Side-chain chemistry of a minibinder against a DUF2200 protein

This site asks a binder to cover greasy side chains that lie among charged ones. Its helices present isoleucine, valine, leucine and methionine alongside lysine, arginine and aspartate, with a short cysteine-bearing loop nearby. Burying the first group is usually favorable, while burying the second without a partner is costly. The target is a DUF2200 domain-containing protein from Candidatus Cryptobacteroides sp., and the binder is a 66-residue miniprotein.

Target sequence: MAVNIFEMAFAKVYPCLIAKAERKGRTRDEVLLVTSWMTGYSPEQLEEMLLSDATYGQFLSGAPAMNPARLDVRGKVCGVQVETIEDPMMRDLRTLDKLVDELAKGWTIEKITGKRI

Starting binder: QPEELSEEEEELFEARVEYIVWQFEESGPNDPDLREEIRDFMEELKQYGGPVARRAIEELERLLAQ

A model of the two together, with the target as the first chain:
């Protein structure tokens, strides 16, 4: 039975993203930084949310200031071309997945956050 | 000598398996980056004993067999 990803706890999904980056030598703070860039949550707000019962869907829908530049994020993550996703919340989920994938592949923060062409 | 997982660690590992299963269903079986992530997680899990780690390894093996 497939799990609805948006109903999973943020406190359970987000550590998976952090672990992916850390296995490749990046830091928790870098994951928080790219997340903050995308969503407008401060790192402190993200840490508080990790201690809460918020769902991953609530994390995405509650973002205080989604960055319009996140829509320039393109490419594959887990076989999916991010820019082709029609559902806005699923696209945002995969955009964050893509940012973390870029960290894991060694991209600089500057390249990840919109200095790309 | 396998290490024991705490209950909190078991919950996090179970959630990580659920997340990977979701990703695998979305991407299909042939994404090389996801397959590498699965193998890396399996190697991490092999350092632990107990039924949660064993079941997680078995589930991940089933994914990789596809």
């Amino acid at each position: 039975m497939a799990v609805n990803i948006f109903e999973m706890a943020f406190a359970k999904v987000y550590p998976c993203l952090i672990a992916k980056a850390e296995r490749k030598g990046r830091t928790r703070d870098e994951v928080l930084l790219v997340t903050s860039w995308m969503t407008g949550y401060s790192p402190e707000q993200l840490e508080e949310m990790l201690l809460s019962d918020a769902t991953y869907g609530q994390f995405l829908s509650g973002a205080p200031a989604m960055n319009p530049a996140r829509l320039d994020v393109r490419g594959k993550v887990c076989g999916v071309q991010v820019e082709t996703i029609e559902d806005p919340m699923m696209r945002d989920l995969r955009t964050l997945d893509k940012l973390v994938d870029e960290l894991a592949k060694g991209w600089t923060i500057e390249k990840i956050t919109g200095k790309r062409i | 000598q396998p290490e024991e997982l705490s209950e909190e660690e078991e919950e996090l590992f179970e959630a990580r398996v659920e997340y990977i299963v979701w990703q695998f269903e979305e991407s299909g079986p042939n994404d090389p980056d996801l397959r590498e992530e699965i193998r890396d997680f399996m190697e991490e899990l092999k350092q632990y004993g107990g039924p949660v780690a064993r079941r997680a390894i078995e589930e991940l093996e089933r994914l990789l067999a596809q």

All structures and binding outcomes here come from computer prediction, and none has been measured. Each mutant carries one or more swaps in the binder and is compared with the parent, the best design up to that point.

With E4P, Q23N and S27G in place, the binder is predicted to outbind the starting design. In the binder's first helix, Asn23 keeps the glutamine's contact with target Cys78 and adds a hydrogen bond to target Arg94. Gly27 only grazes the target's Cys78 to Val80 loop, while binder Asp31 gains contact with target Gly79. Position 4, in a loop, stays clear of the target. The shorter amide may be better placed, though no swap can take sole credit. This mutant becomes the parent.

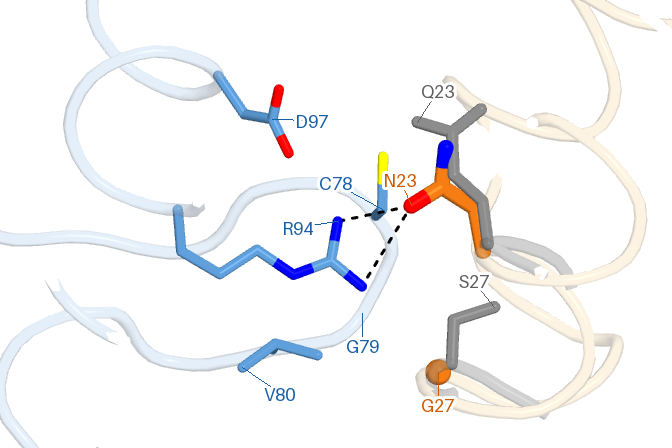
Q23N and S27G near target Cys78, Gly79, Val80 and Arg94, with old side chains in gray, new ones in orange and target residues in blue. Each close-up shows one of several predicted models, with close polar atoms joined by dashes; the text counts only contacts that most of the models share.

Following G27I and D40E, predicted affinity falls far below the parent's. Ile27 reaches target Cys78, but binder Asn23 and Asp31 lose their contacts with that loop, which suggests crowding. In the second helix, Asp40 lies against target Arg23 and forms a salt bridge with target Lys24, whereas the longer Glu40 hardly meets either despite having the same charge. Both swaps are dropped.

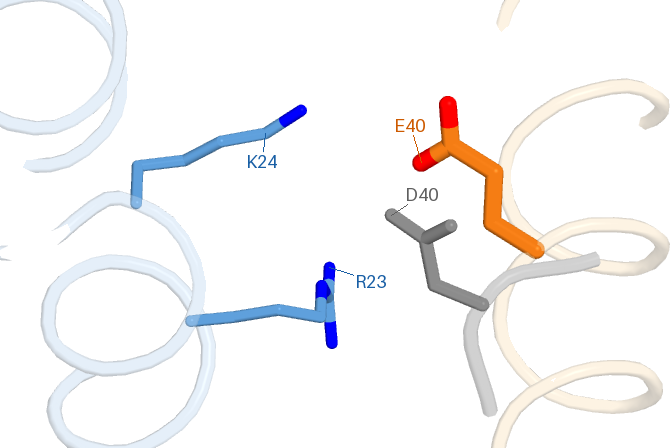
D40E beside target Arg23 and Lys24.

Should L12E, E26K and E44M be made, recognition of the target is expected to deteriorate. Binder Leu12 rests on target Pro15, a nonpolar contact that glutamate largely gives up. Lys26 places a positive charge near target Arg94, which may be unwelcome, and Met44 loses the glutamate's faint contact with target Arg23. The cost cannot be divided among them, and the parent stands.

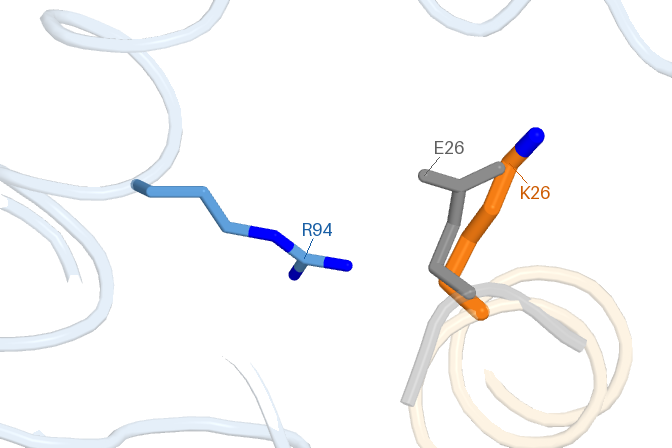
E26K beside target Arg94.

E18I and Y19F, placed in the parent's first helix, shift modelled binding favorably. Glu18 only brushes target Val3 and Met8, while isoleucine settles against both, a natural match for nonpolar neighbors. Phe19 keeps the tyrosine's contacts with target Ile5, Val13, Cys16 and Leu17 but gives up its hydrogen bond to target Asp97, which therefore seems dispensable. Binder Glu11 also gains a salt bridge with target Lys12. Both swaps are carried forward.

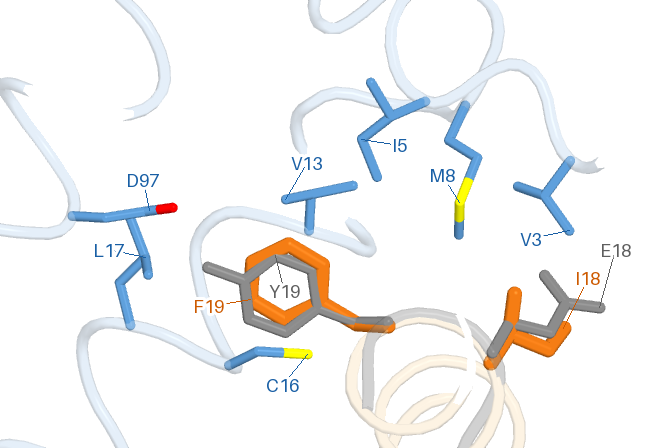
Y19F and E18I among target Val3, Ile5, Met8, Val13, Cys16, Leu17 and Asp97.

With F19R, E26N and G27Q, the binder is predicted to underperform the parent by a wide margin. No reliable bound arrangement emerges, so the new contacts cannot be read. Arginine would bring a charge into the hydrophobic patch that binder Phe19 covers, and glutamine would add bulk by the target's Cys78 loop. Either is a plausible cause, and the mutant is set aside.

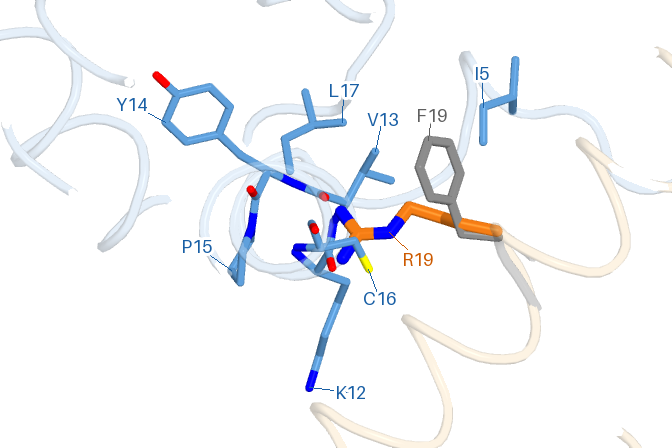
F19R laid onto the parent's pose, near target Ile5, Val13, Cys16 and Leu17.

After E11R and E43N, computed affinity is about the same as the parent's. Arginine at binder position 11 removes the salt bridge with target Lys12 and finds no lasting partner, while position 43 is out of contact in both forms. That salt bridge probably contributes little, as is common for ion pairs exposed to water. The parent is retained.

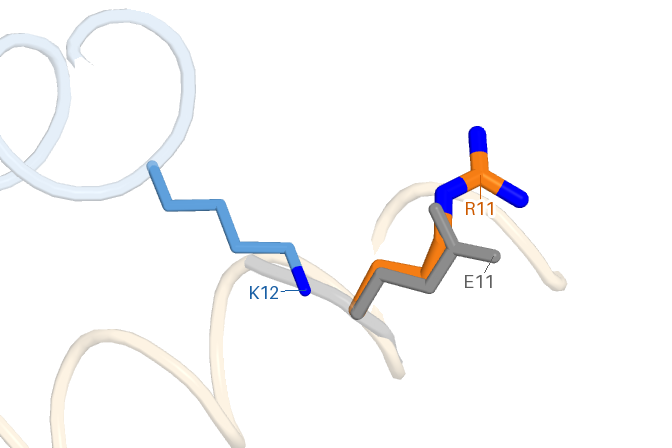
E11R beside target Lys12.

If I18V, W22F and N23V are made, predicted recognition deteriorates sharply. Val18 still meets target Val3 and Met8. Binder Trp22, however, spans target Val3, Ile5, Met90, Leu93 and Arg94, and the smaller phenylalanine retains only Ile5 and Met90. Val23 touches target Cys78 but cannot hydrogen bond to Arg94. The lost ring area and polar partner are the likely costs, though neither is tested alone. None of the swaps is kept.

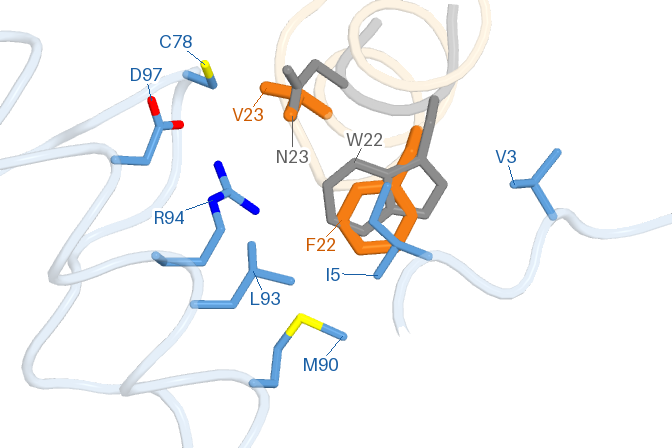
W22F and N23V near target Ile5, Cys78, Met90, Leu93 and Arg94.

G49S, introduced alone, moves predicted binding in a favorable direction. This binder loop position makes no lasting contact with the target as either glycine or serine, so the contacts do not explain the gain. Serine might restrict the loop's flexibility, but that is conjecture. The swap joins the parent.

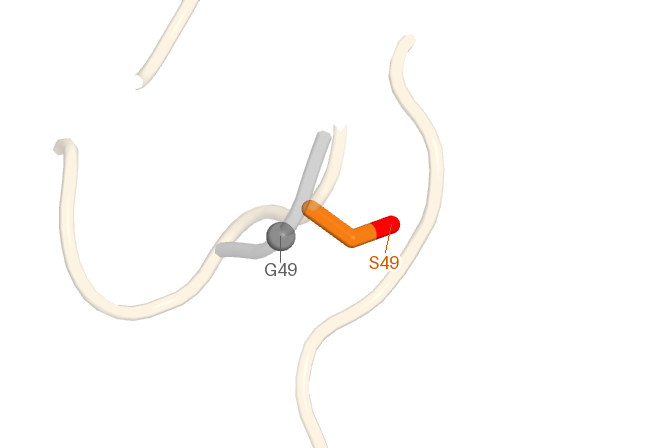
G49S, with no target residue close enough to be drawn.

Carrying A15L and D40Q, the binder appears in the model to fall far short of the parent. Leu15 extends the alanine's contact with target Lys12 to target Cys16, but binder Arg16 loses Cys16 and binder Phe19 loses target Leu17, as if the helix were displaced. Neutral Gln40 forfeits the salt bridges that the parent's aspartate makes with target Arg23 and Lys24. Both swaps are discarded.

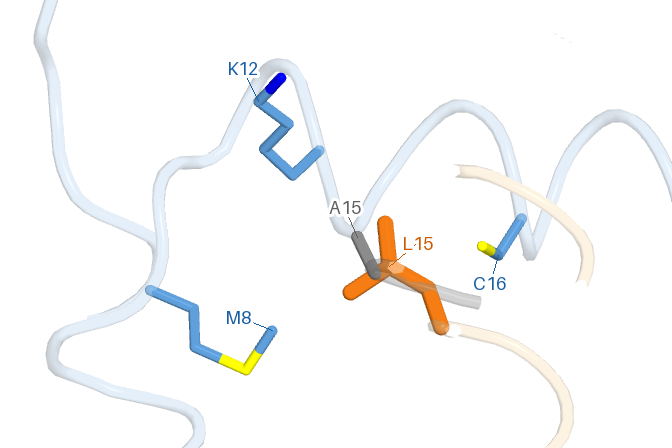
A15L near target Met8, Lys12 and Cys16.

Expected affinity following G27M and D40W drops steeply relative to the parent. Met27 reaches target Cys78 and Val80, yet binder Asn23 loses Cys78 and binder Asp31 loses target Gly79, much as happens with Ile27. Trp40 lies against target Arg23 but has no charge to offer it or Lys24. Large hydrophobic side chains seem a poor trade for those contacts, and the parent is unchanged.

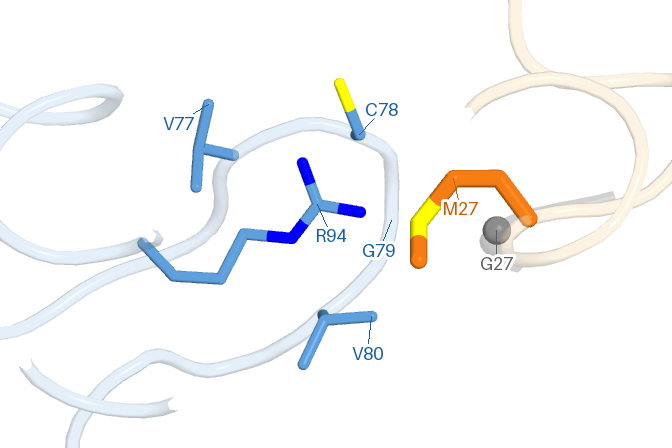
G27M near target Cys78, Gly79, Val80 and Arg94.

Should L12I and N23D be made, modelled recognition suffers badly. Asp23 forms a salt bridge with target Arg94, but it also sits close to the like charge of target Asp97, a repulsion that neutral asparagine avoids. Ile12 only skims target Lys12, which the leucine contacts in this parent, and binder Phe19 loses target Val13 and Cys16. The new ion pair apparently cannot offset these changes, so the mutant is dropped.

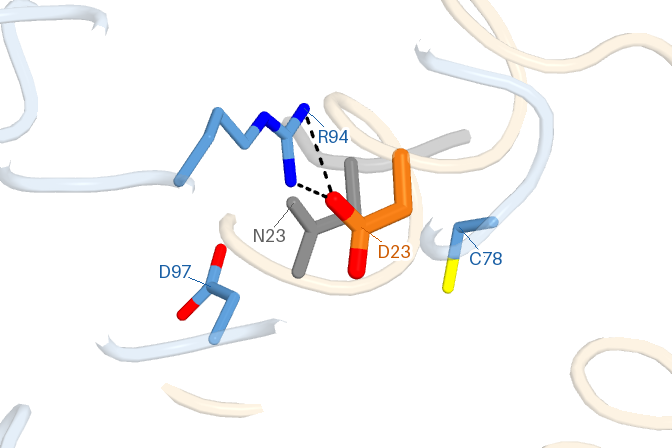
N23D near target Cys78, Arg94 and Asp97.

F19L, G27L and E37R, added to the parent, shift predicted binding strongly for the worse, leaving no trustworthy model of the complex. Leucine may cover the target's Ile5 and Leu17 patch less well than an aromatic ring, and Leu27 again adds bulk beside the target loop. Arg37 replaces an acid near target Lys20 with a like charge. Any of these could be responsible, and none is adopted.

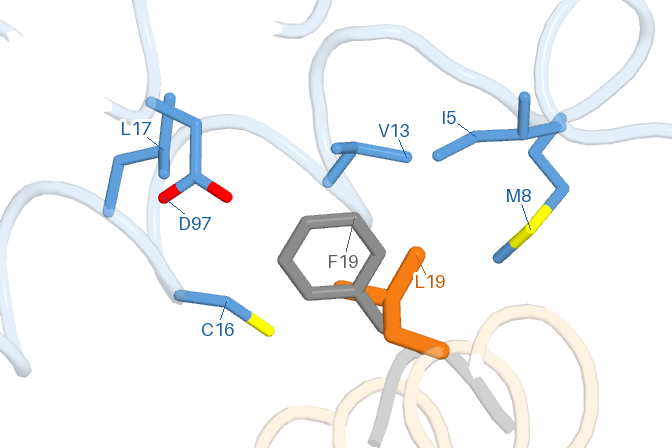
F19L among target Ile5, Met8, Val13, Cys16 and Leu17.

With D31N and E37Q, the binder is expected to underperform the parent. In a binder loop, Asp31 touches target Cys78 and Gly79 and hydrogen bonds to the Gly79 backbone. Asparagine moves that bond to the Cys78 backbone and loses Gly79. Gln37 makes fuller contact with target Lys20 than the glutamate does, but without a charge. Removing acids that face a basic surface may be the cost, and the parent stays.

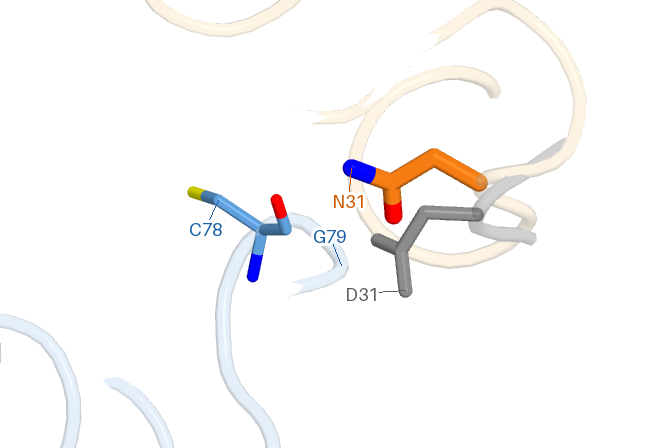
D31N beside target Cys78 and Gly79.

On making E36K and E37K, computed affinity decreases greatly, and the binder has no dependable placement on the target. In the parent, binder Glu36 forms a salt bridge with target Lys24, and binder Glu37 lies near target Lys20. Reversing both charges would set lysines against lysines, so repulsion is the natural inference. The glutamates remain.

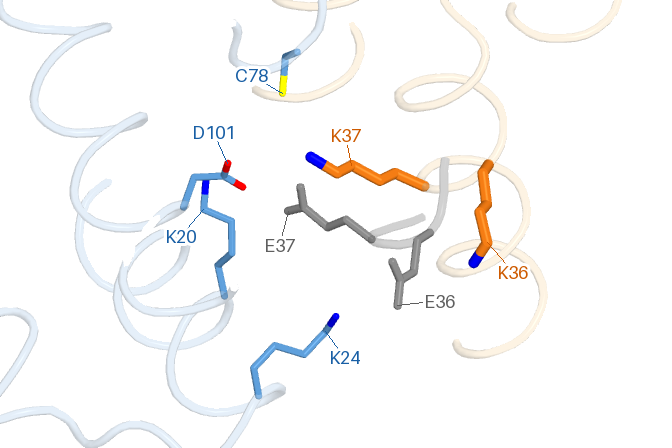
E37K and E36K near target Lys20, Lys24, Cys78 and Asp101.

If A15L and E26I are made, recognition is predicted to deteriorate greatly. Ile26 is as marginal as the glutamate at target Val80 and Arg94. Leu15 still meets target Lys12, but binder Ile18 loses target Met8 and binder Phe19 again loses target Leu17, although it picks up Met8. That recurring loss suggests leucine is too large at position 15, even though it is never tried alone. The parent is kept.

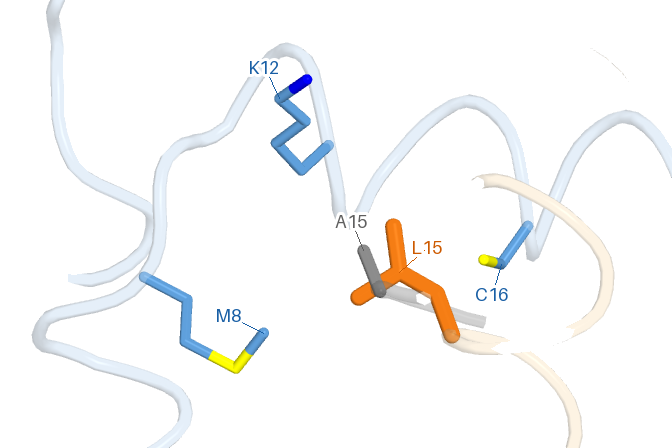
A15L beside target Met8, Lys12 and Cys16.

F13V and E44K, placed in the parent, shift computed binding favorably. Neither binder position holds a lasting target contact before or after. Elsewhere, binder Glu36 gains a salt bridge with target Arg23, while binder Asp40 loses its bridge to target Lys24 and binder Asp31 lets go of target Gly79. These mixed changes do not clearly explain the gain, which may arise within the binder's own fold. This mutant becomes the parent.

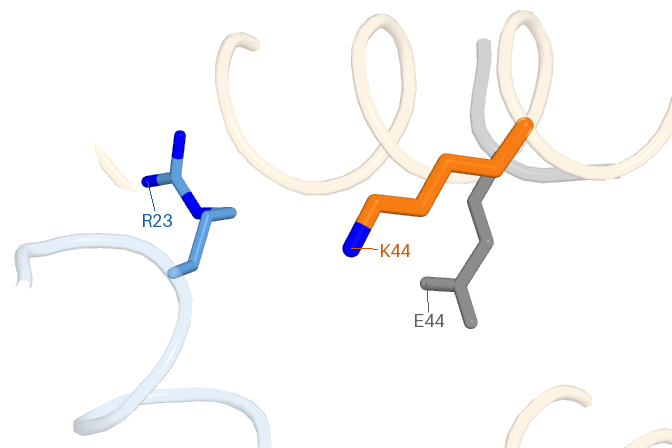
E44K near target Arg23.

With G27A in place, the binder is predicted to roughly match the parent. The added methyl group rests on target Cys78, and binder Glu26 gains contact with target Val80 and a salt bridge with target Arg94. In exchange, binder Asp31 loses Cys78. The site seems to have room for alanine, unlike the larger residues tried, but there is no clear benefit and glycine stays.

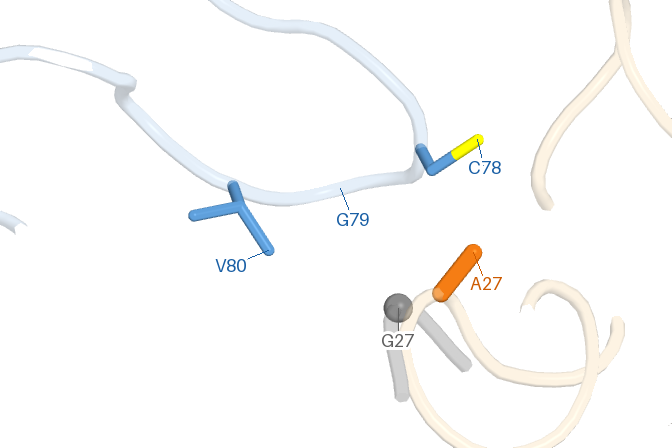
G27A beside target Cys78, Gly79 and Val80.

Modelled affinity following L12A and M42L holds near the parent's level. Alanine gives up binder Leu12's contact with target Pro15, and position 42 is out of contact either way. The Pro15 contact therefore looks dispensable, which cautions against blaming its loss for the earlier L12E result. Neither swap is taken up.

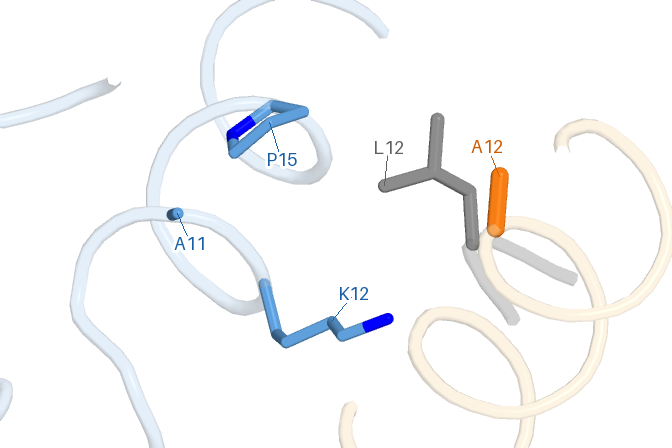
L12A near target Ala11, Lys12 and Pro15.

Should E3P be made, recognition is expected to continue essentially unaltered. The position lies in the binder's N-terminal loop, where neither glutamate nor proline engages the target, so a neutral result is unsurprising. The parent is retained.

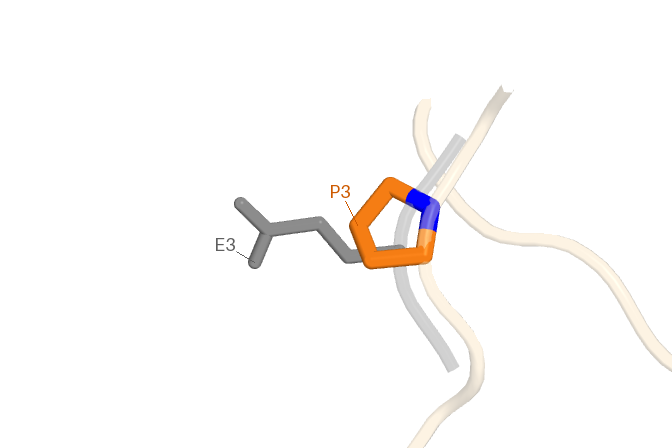
E3P, with no target residue near enough to be drawn.

The best design overall carries E4P, F13V, E18I, Y19F, Q23N, S27G, E44K and G49S. It is predicted to bind far better than the starting design, and its interface is modelled with confidence.

Final binder: QPEPLSEEEEELVEARVIFIVWNFEEGGPNDPDLREEIRDFMEKLKQYSGPVARRAIEELERLLAQ

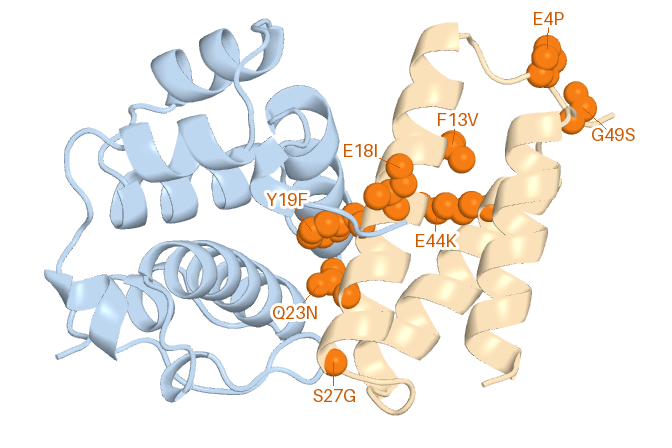
The whole final complex, with the target in pale blue, the binder in pale orange and side chains that differ from the start as orange spheres.

The predictions favor a first helix with a hydrophobic center. Binder Ile18 covers target Val3 and Met8, Phe19 covers target Ile5, Val13, Cys16 and Leu17, and Trp22 spans target Ile5, Met90, Leu93 and Arg94. Beside these, binder position 23 appears to want a short neutral amide that can hydrogen bond to target Arg94 without repelling target Asp97. Small residues are favored on the flanks, with alanine at binder position 15 and glycine or alanine at 27, next to Asp31 on the target's Cys78 loop.

On the second helix, the predictions favor acids facing the target's basic residues. Binder Glu36 pairs with target Arg23 and Lys24, Glu37 with target Lys20, and Asp40 with target Arg23. Binder Asp33 pairs with target Lys105 but sits near the like charge of target Asp101, a compromise that remains untested. Binder positions 11 and 12 seem less demanding, and swaps outside the interface can still help.

The changes to avoid, on these predictions, are bulk at binder positions 15 and 27, a charged or nonaromatic residue at 19, a smaller ring at 22, an acid or valine at 23, positive charge at 36 and 37, and replacement of Asp40, even by glutamate. Each of these comes from mutants with several swaps, so the overall pattern is firmer than the verdict on any single position.